# Minibinder variants against a Nitrospirota beta-lactamase

Target, beta-lactamase from Nitrospirota: MRRVFCALLLALTYAAGASPQPVVAADSLEDAEFAYERGEYTQAARLFSPLAEQGVASAQFYLGLMHEKGRGVRQDNSTALAWFRKAAAQGYAGPQSNLGLMYERGRGVRKDLVRALMWYHIAGAMLKGDEGKAAVKRRDYLTSHMTAEQIEQAQEMARRCQQSQFKQCD

Starting minibinder: MEDFLLDEDEDENLNEETVILIIKDYLKAFFYFYFEGDLYMAKQDAEDALDLAKKYGISLEKVLEILDEAYEEYKKEEEEKKQ

Here is the predicted structure of the unmutated complex.
Amino acid sequence: MRRVFCALLLALTYAAGASPQPVVAADSLEDAEFAYERGEYTQAARLFSPLAEQGVASAQFYLGLMHEKGRGVRQDNSTALAWFRKAAAQGYAGPQSNLGLMYERGRGVRKDLVRALMWYHIAGAMLKGDEGKAAVKRRDYLTSHMTAEQIEQAQEMARRCQQSQFKQCD
Amino acid sequence: MEDFLLDEDEDENLNEETVILIIKDYLKAFFYFYFEGDLYMAKQDAEDALDLAKKYGISLEKVLEILDEAYEEYKKEEEEKKQ
Repeated sequence: MRRVFCALLLALTYAAGASPQPVVAADSLEDAEFAYERGEYTQAARLFSPLAEQGVASAQFYLGLMHEKGRGVRQDNSTALAWFRKAAAQGYAGPQSNLGLMYERGRGVRKDLVRALMWYHIAGAMLKGDEGKAAVKRRDYLTSHMTAEQIEQAQEMARRCQQSQFKQCD
Repeated sequence: MEDFLLDEDEDENLNEETVILIIKDYLKAFFYFYFEGDLYMAKQDAEDALDLAKKYGISLEKVLEILDEAYEEYKKEEEEKKQ
């Protein structure tokens, strides 16, 4: 299994994907995404910041990732959590799933498996694209380590959070 | 006032023994997703384990020892679920 672990890490560090070529001038979001994919993280952060302040959910998500990993910005889990919360409240499965992982692992917040499962359940209910499917897989893994009472609590919390349009999620 | 409480298990007062246990938990998740065919999720867990090891000065050689232990525990837990 050591060879599998090392091979996976090497393949992912050497991944140089062919990117689609833009045909027309892209907006600042597309420019920010290109900078991020090219590893130009200082430029990506500079471009994402005004978009995230304007409420663009994908920009908020990317800034969350960048603060979590210290890419182009100082590593800061509290700032990452704040950006993920803003993006998750807009109903997107990617930020919701990452917020769940932050609760599961105690990053920027106290570790809380019930709240992690709540966010995975919310993200999985979207069932749109690969991000919703990923949240379901995280949910299933996590529930295998939880009691039925904890699972029921998380489901009730998810219902309240969604019914309140993300106003009662804490 | 509703306070934002930071309780960073990874950021505060973790001893090496606790860090090793957390790395092992992440590597058990890595095996779960790897065998489910989800290489994206497996990568996420592997990176989190290595990031934590780097933060607390755990050598790559030690991480590979933890990986072996995590695999044996993962196999044992998966067999118990099938019973």

All structures and effects on binding described here were computed predictions, plausible estimates rather than measurements.

## Step 1: p.Glu8Tyr

Given p.Glu8Tyr, the binder was predicted to bind more readily than the starting design. In the binder's N-terminal loop, Glu8 had rested against target Arg107, whereas Tyr8 lay against target Lys111, whose long aliphatic stem could suit an aromatic ring. Binder Glu10 took over the Arg107 contact, and binder Asp11 gained hydrogen bonds to target Asn77 and the Gly108 backbone, suggesting a better-seated loop. This variant became the template, the best design so far and the basis for further mutations.

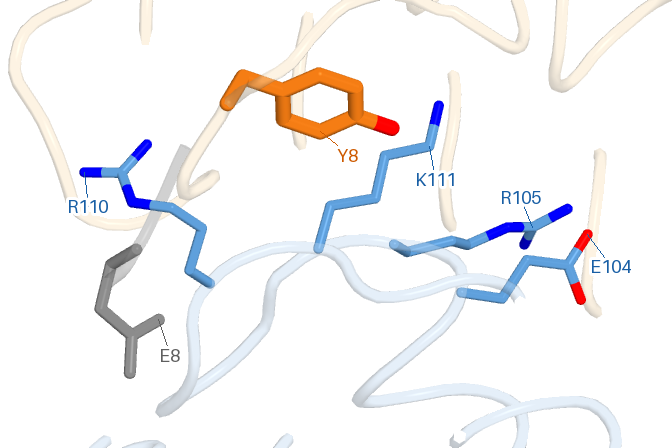
Binder p.Glu8Tyr, with the old side chain (gray) overlaid on the pose of the new one (orange), near target Glu104, Arg105, Arg110 and Lys111 (blue). These views use one predicted model apiece and draw its polar contacts as dashes; the text counts only contacts that most of the models share.

## Step 2: p.Gln44Arg

Carrying p.Gln44Arg, the binder was expected to bind like the template. Gln44, in binder helix 2, had touched target Leu101 and hydrogen-bonded to Arg138. Arginine kept the Leu101 contact and instead bonded to target Glu68 and Asn98, but nearby positive charges on target Lys69 and Arg107 may have cancelled any benefit. The mutation was not kept.

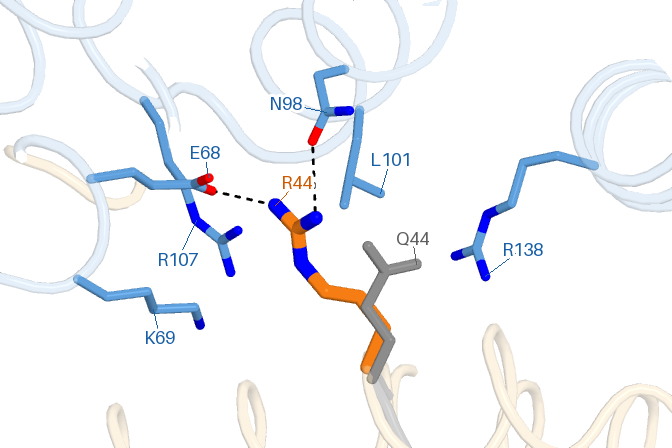
Binder p.Gln44Arg among target Glu68, Lys69, Asn98, Leu101, Arg107 and Arg138.

## Step 3: p.Phe33Tyr/p.Gln44Met

In the prediction, p.Phe33Tyr/p.Gln44Met seemed to hurt binding severely. Phe33, in binder helix 1, had nestled against target Lys137, Arg138 and Tyr141. The variant could not be placed reliably on the target, so its contacts offered no explanation. An added hydroxyl at position 33, the loss of the Gln44 amide, or both could have been responsible, and the pair was dropped.

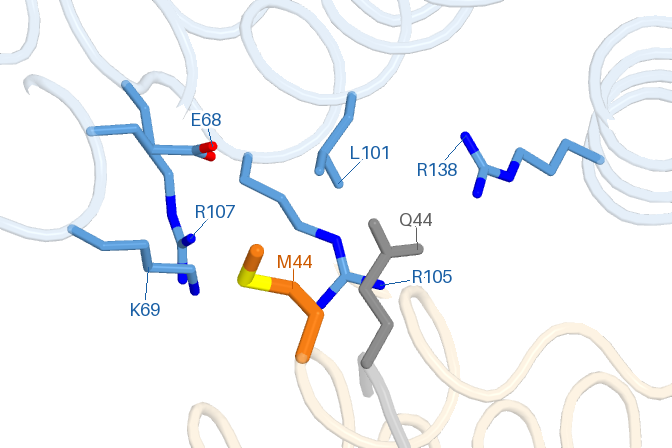
Binder p.Gln44Met near target Leu101, Arg105 and Arg138.

## Step 4: p.Leu64Phe

The p.Leu64Phe variant's modelled binding paralleled the template's. In binder helix 3, phenylalanine retained leucine's contact with target Arg2 and also reached Cys6, while binder Ala46 met target Leu9. The extra hydrophobic contact apparently added little, and Leu64 stayed.

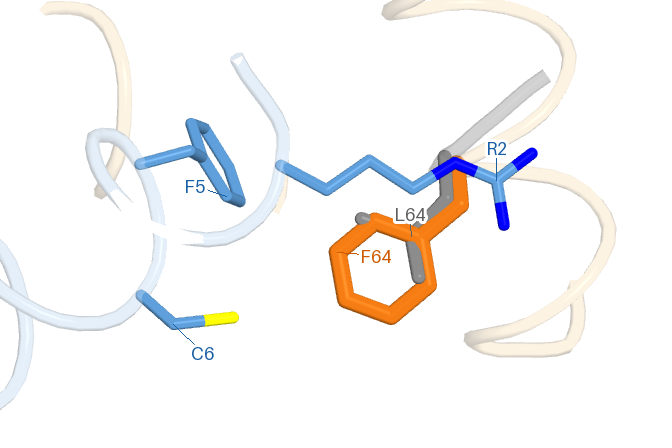
Binder p.Leu64Phe beside target Arg2, Phe5 and Cys6.

## Step 5: p.Tyr26Trp/p.Met41Trp

For p.Tyr26Trp/p.Met41Trp, the predicted outcome was a gain of affinity. Trp26 in binder helix 1 leaned on target Arg105, as tyrosine had. In helix 2, Trp41 preserved methionine's contacts with target Ala134 and Arg138, extended to Leu101 and Tyr120, and hydrogen-bonded to the Ala134 backbone.

A broad indole with an NH donor plausibly suited that site, although this step did not separate the two mutations. Binder Asp3, Asp7 and Tyr40 also gained contacts. Both tryptophans entered the template.

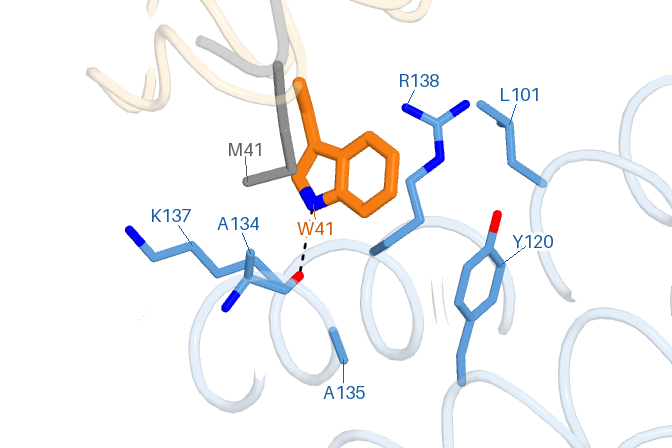
Binder p.Met41Trp among target Leu101, Tyr120, Ala134 and Arg138.

## Step 6: p.Trp41Phe

With p.Trp41Phe, the binder ranked below the template in predicted binding. Phenylalanine still touched target Tyr120, Ala134 and Arg138, but lost Leu101 and could not donate the hydrogen bond to Ala134. Some binder loop contacts with target Arg110 and Lys111 also disappeared. Aromatic character alone seemed insufficient, and Trp41 was retained.

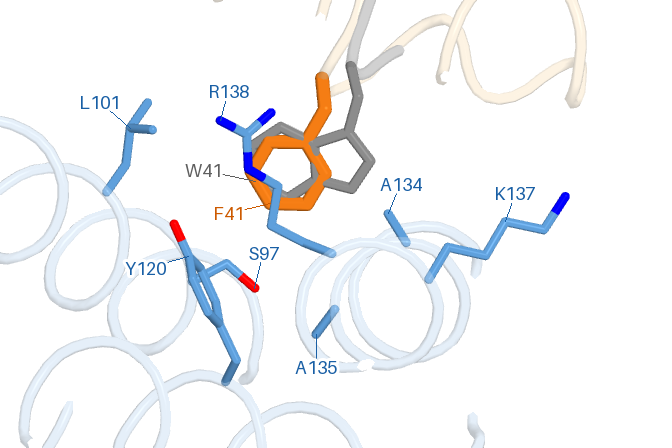
Binder p.Trp41Phe with target Leu101, Tyr120, Ala134 and Arg138.

## Step 7: p.Trp26Arg

Bearing p.Trp26Arg, the binder was predicted to bind as before. Arginine lay against target Arg105 just as tryptophan had, despite the like charges of target Arg105 and Arg107. This tolerance suggested that Trp41 had mattered more in step 5. The template kept Trp26.

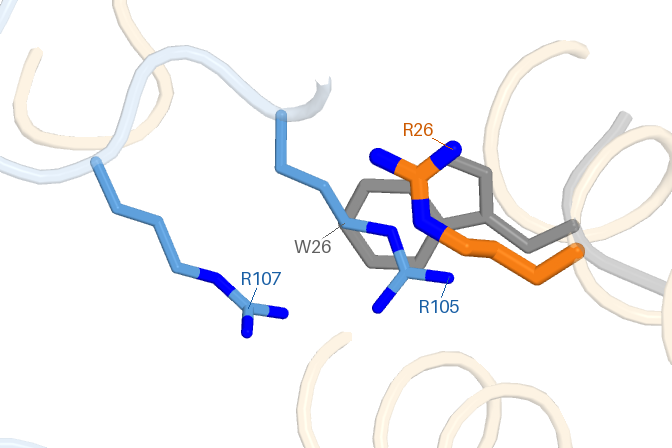
Binder p.Trp26Arg beside target Arg105 and Arg107.

## Step 8: p.Leu67Arg

Carrying p.Leu67Arg, the binder was modelled to bind about as well as the template. Leu67 in binder helix 3 had touched target Phe5, while arginine found no lasting partner. Binder Leu64 and Asp68 also lost interactions with target Arg2, so this edge of the interface probably contributed little. The mutation was set aside.

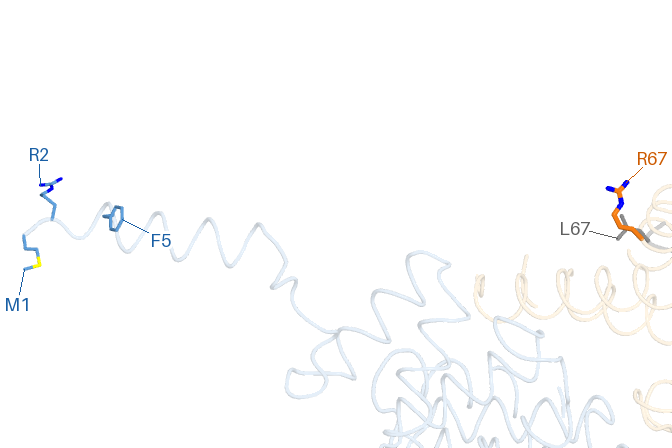
Binder p.Leu67Arg near target Met1, Arg2 and Phe5.

## Step 9: p.Phe4Asn/p.Leu67Tyr

As computed, p.Phe4Asn/p.Leu67Tyr seemed neutral for binding. Phe4 in the binder loop had covered target Leu113, Tyr141 and His145, but asparagine only grazed His145. Binder Tyr67 did not maintain leucine's contact with target Phe5. New hydrogen bonds from the loop to the backbone of target Arg105, Gly106 and Lys111 may have offset the losses. Neither mutation was kept.

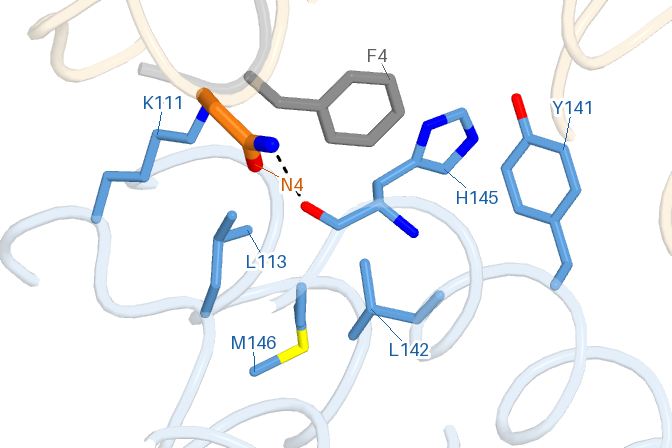
Binder p.Phe4Asn near target Leu113, Tyr141, Leu142 and His145.

## Step 10: p.Phe33Glu

The p.Phe33Glu variant's predicted binding fell far short of the template's. Glutamate formed a salt bridge with target Arg138 but gave up the ring's packing against Lys137, Arg138 and Tyr141, and the binder's loop contacts rearranged. Despite its positive charges, this patch appeared to need a nonpolar face against its side chains more than a countercharge. Phe33 stayed.

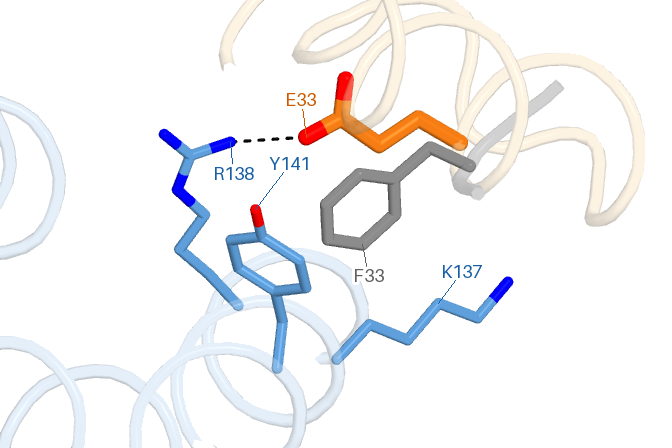
Binder p.Phe33Glu beside target Lys137, Arg138 and Tyr141.

## Step 11: p.Trp41Met/p.Glu72Lys

For p.Trp41Met/p.Glu72Lys, the prediction was a loss of affinity. Methionine still met target Ala134 and Arg138, but lost Leu101, Tyr120 and the Ala134 hydrogen bond, and the binder shifted on the target. Position 72 in binder helix 3 made no consistent contact with either side chain. Removing the indole was the likelier cause, in line with step 6, though the charge reversal could have contributed. The template was unchanged.

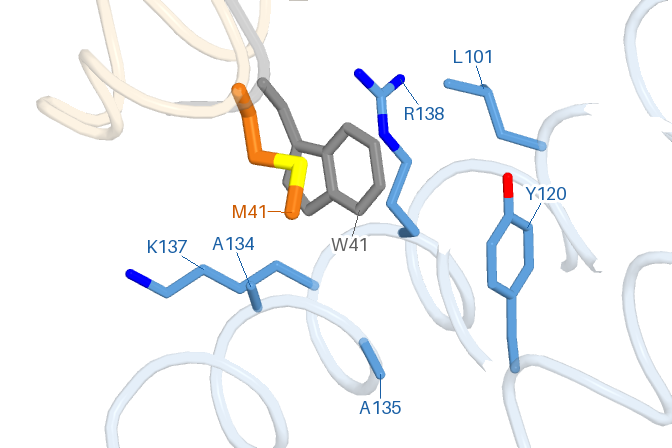
Binder p.Trp41Met among target Leu101, Tyr120, Ala134 and Arg138.

## Step 12: p.Glu12Tyr/p.Ala29Tyr

With p.Glu12Tyr/p.Ala29Tyr, the binder ranked far below the template in expected affinity. In the binder loop, Tyr12 forfeited glutamate's salt bridge to target Arg110 and found no replacement. In helix 1, Tyr29 kept alanine's contact with target Tyr141, reached Arg138 and hydrogen-bonded to Glu104, yet several loop contacts with target Arg110 and Lys111 were lost. Either the missing charge or crowding at position 29 might have explained the result. Both mutations were dropped.

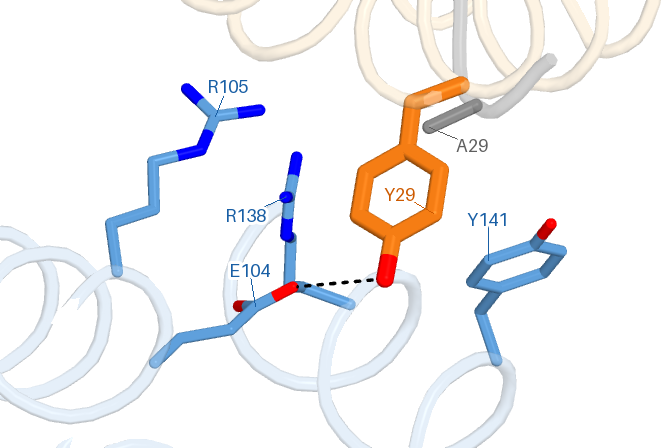
Binder p.Ala29Tyr with target Glu104, Arg105, Arg138 and Tyr141.

## Step 13: p.Asp11His/p.Tyr32Leu

Given p.Asp11His/p.Tyr32Leu, the binder was predicted to bind much less readily. His11 lost aspartate's hydrogen bonds to target Asn77 and the Gly108 backbone, perhaps releasing a loop anchor. Leu32 in binder helix 1 still touched target Tyr141, as tyrosine had, but binder Phe4 came away from target Leu113 and Tyr141. The two effects could not be separated here, and neither mutation was kept.

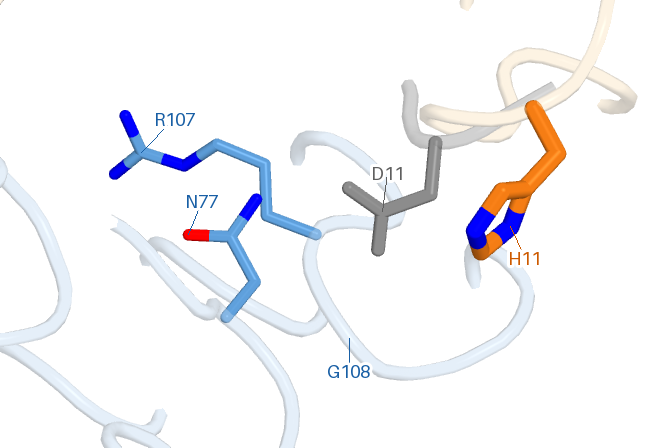
Binder p.Asp11His near target Asn77, Arg107 and Gly108.

## Step 14: p.Asp7Glu

Carrying p.Asp7Glu, the binder was expected to match the template in binding. Asp7 in the binder loop had formed a salt bridge with target Arg110, which the longer glutamate merely brushed. That bridge seemed dispensable, at least with the negative charge preserved. Asp7 remained.

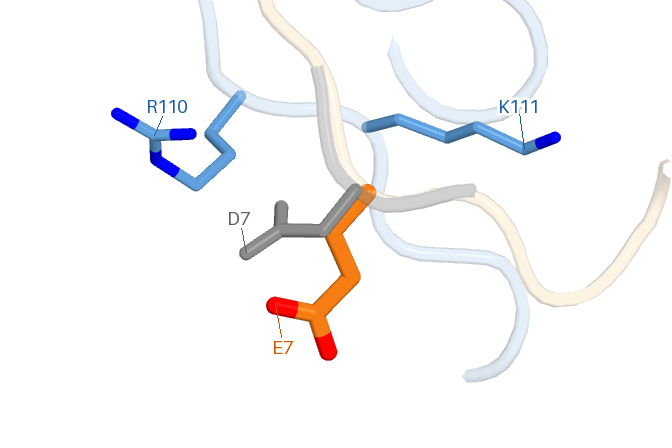
Binder p.Asp7Glu beside target Arg110 and Lys111.

## Step 15: p.Leu6Glu/p.Asp25Glu

In the model, p.Leu6Glu/p.Asp25Glu seemed to help binding. Binder loop position 6 only skimmed target Lys111 before and after. In helix 1, Asp25 had lacked a stable partner, whereas Glu25, longer by a methylene, formed a salt bridge with Lys111. Binder Tyr8 also gained a hydrogen bond to the target Arg105 backbone.

The new bridge offered the clearest explanation, but the added charge of Glu6 near a basic surface might also have counted. Both mutations joined the template.

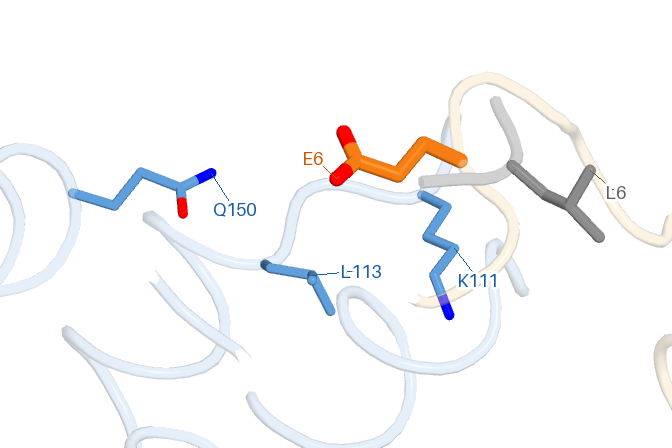
Binder p.Leu6Glu near target Lys111, Leu113 and Gln150.

## Step 16: p.Asp11His

The p.Asp11His variant underperformed the template in computed binding. Histidine again lost the hydrogen bonds to target Asn77 and Gly108, and the backbone pairing of binder Tyr8 with target Lys111 broke. This isolated mutation supported an anchoring role for the compact carboxylate, so Asp11 stayed. The larger loss in step 13 hinted at an additional cost from p.Tyr32Leu, although the templates differed.

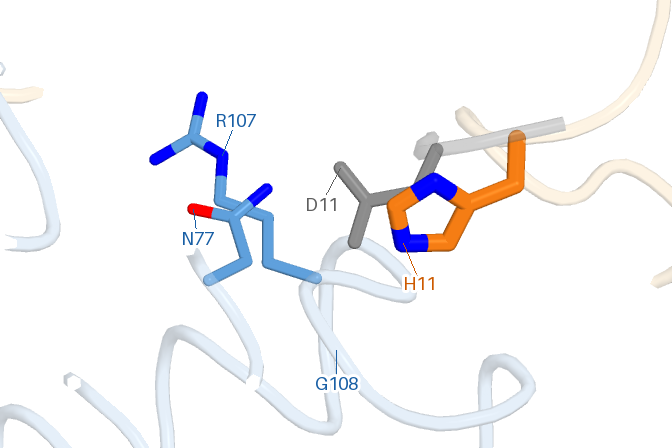
Binder p.Asp11His with target Asn77, Arg107 and Gly108.

## Step 17: p.Phe31Tyr

For p.Phe31Tyr, the predicted outcome was essentially unchanged affinity. Either ring at this position in binder helix 1 rested on target Met1, and the hydroxyl added no interaction. Phe31 was retained.

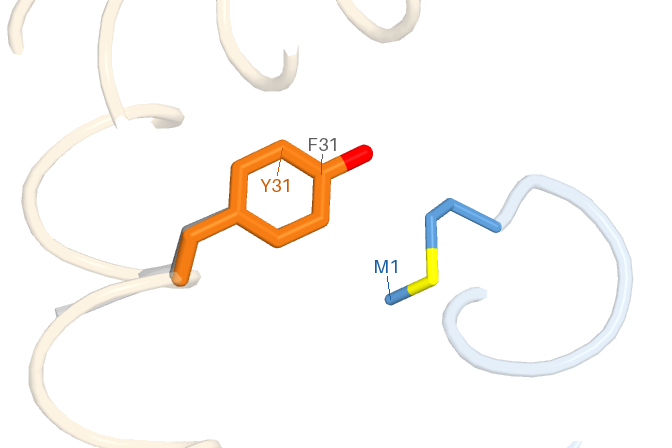
Binder p.Phe31Tyr beside target Met1.

## Step 18: p.Gln44Met

With p.Gln44Met, the binder ranked alongside the template in predicted binding. Binder Gln44 by then made only glancing contact with target Leu101 and Arg105. Methionine settled against Leu101, while binder Tyr8 lost its hydrogen bond to Arg105, and the mutation was not adopted. Its neutrality pointed to p.Phe33Tyr as the main liability in step 3, though on that earlier template Gln44 had also bonded to target Arg138.

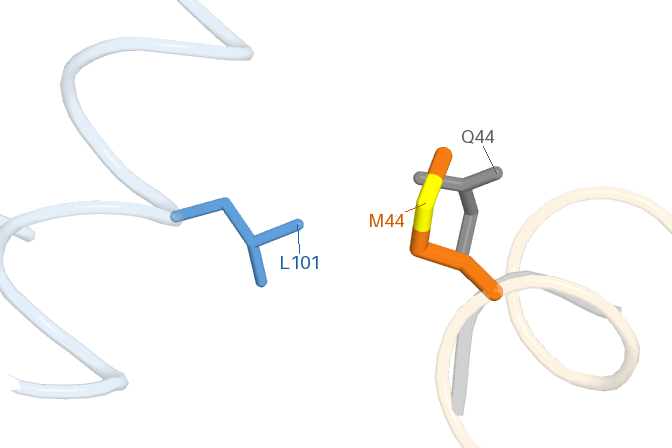
Binder p.Gln44Met beside target Leu101.

## The final design and what the target favored

The best design was the step 15 template, p.Leu6Glu/p.Glu8Tyr/p.Asp25Glu/p.Tyr26Trp/p.Met41Trp. It ranked far above the start in predicted binding, with a confidently modelled interface.

Final sequence: MEDFLEDYDEDENLNEETVILIIKEWLKAFFYFYFEGDLYWAKQDAEDALDLAKKYGISLEKVLEILDEAYEEYKKEEEEKKQ

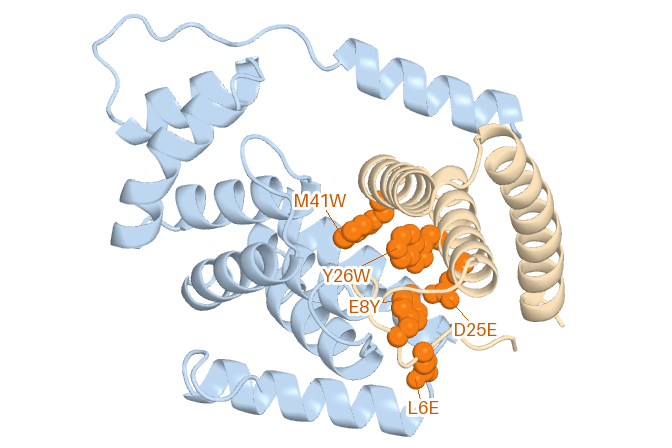
The final complex, with the target in pale blue, the binder in pale orange and side chains that differ from the start as orange spheres.

The predictions favored two aromatic anchors around target Arg138: binder Phe33 against target Lys137 and Tyr141, and binder Trp41 reaching target Leu101 while bonding to the Ala134 backbone. They also favored a binder loop held along target residues 105 to 111 by Tyr8 and Asp11. Acidic side chains suited the surrounding basic surface. Binder Glu6 and Glu25 helped as a pair, while binder Asp45 and Asp48, never varied, formed salt bridges with target arginines.

Binder positions 4, 7, 26, 31, 44, 64 and 67 tolerated substitutions without predicted gain. The predictions argued against glutamate and probably tyrosine at position 33, smaller side chains at 41, and histidine at 11. They also favored keeping binder Glu12, Ala29 and Tyr32, although that evidence came only from paired mutations.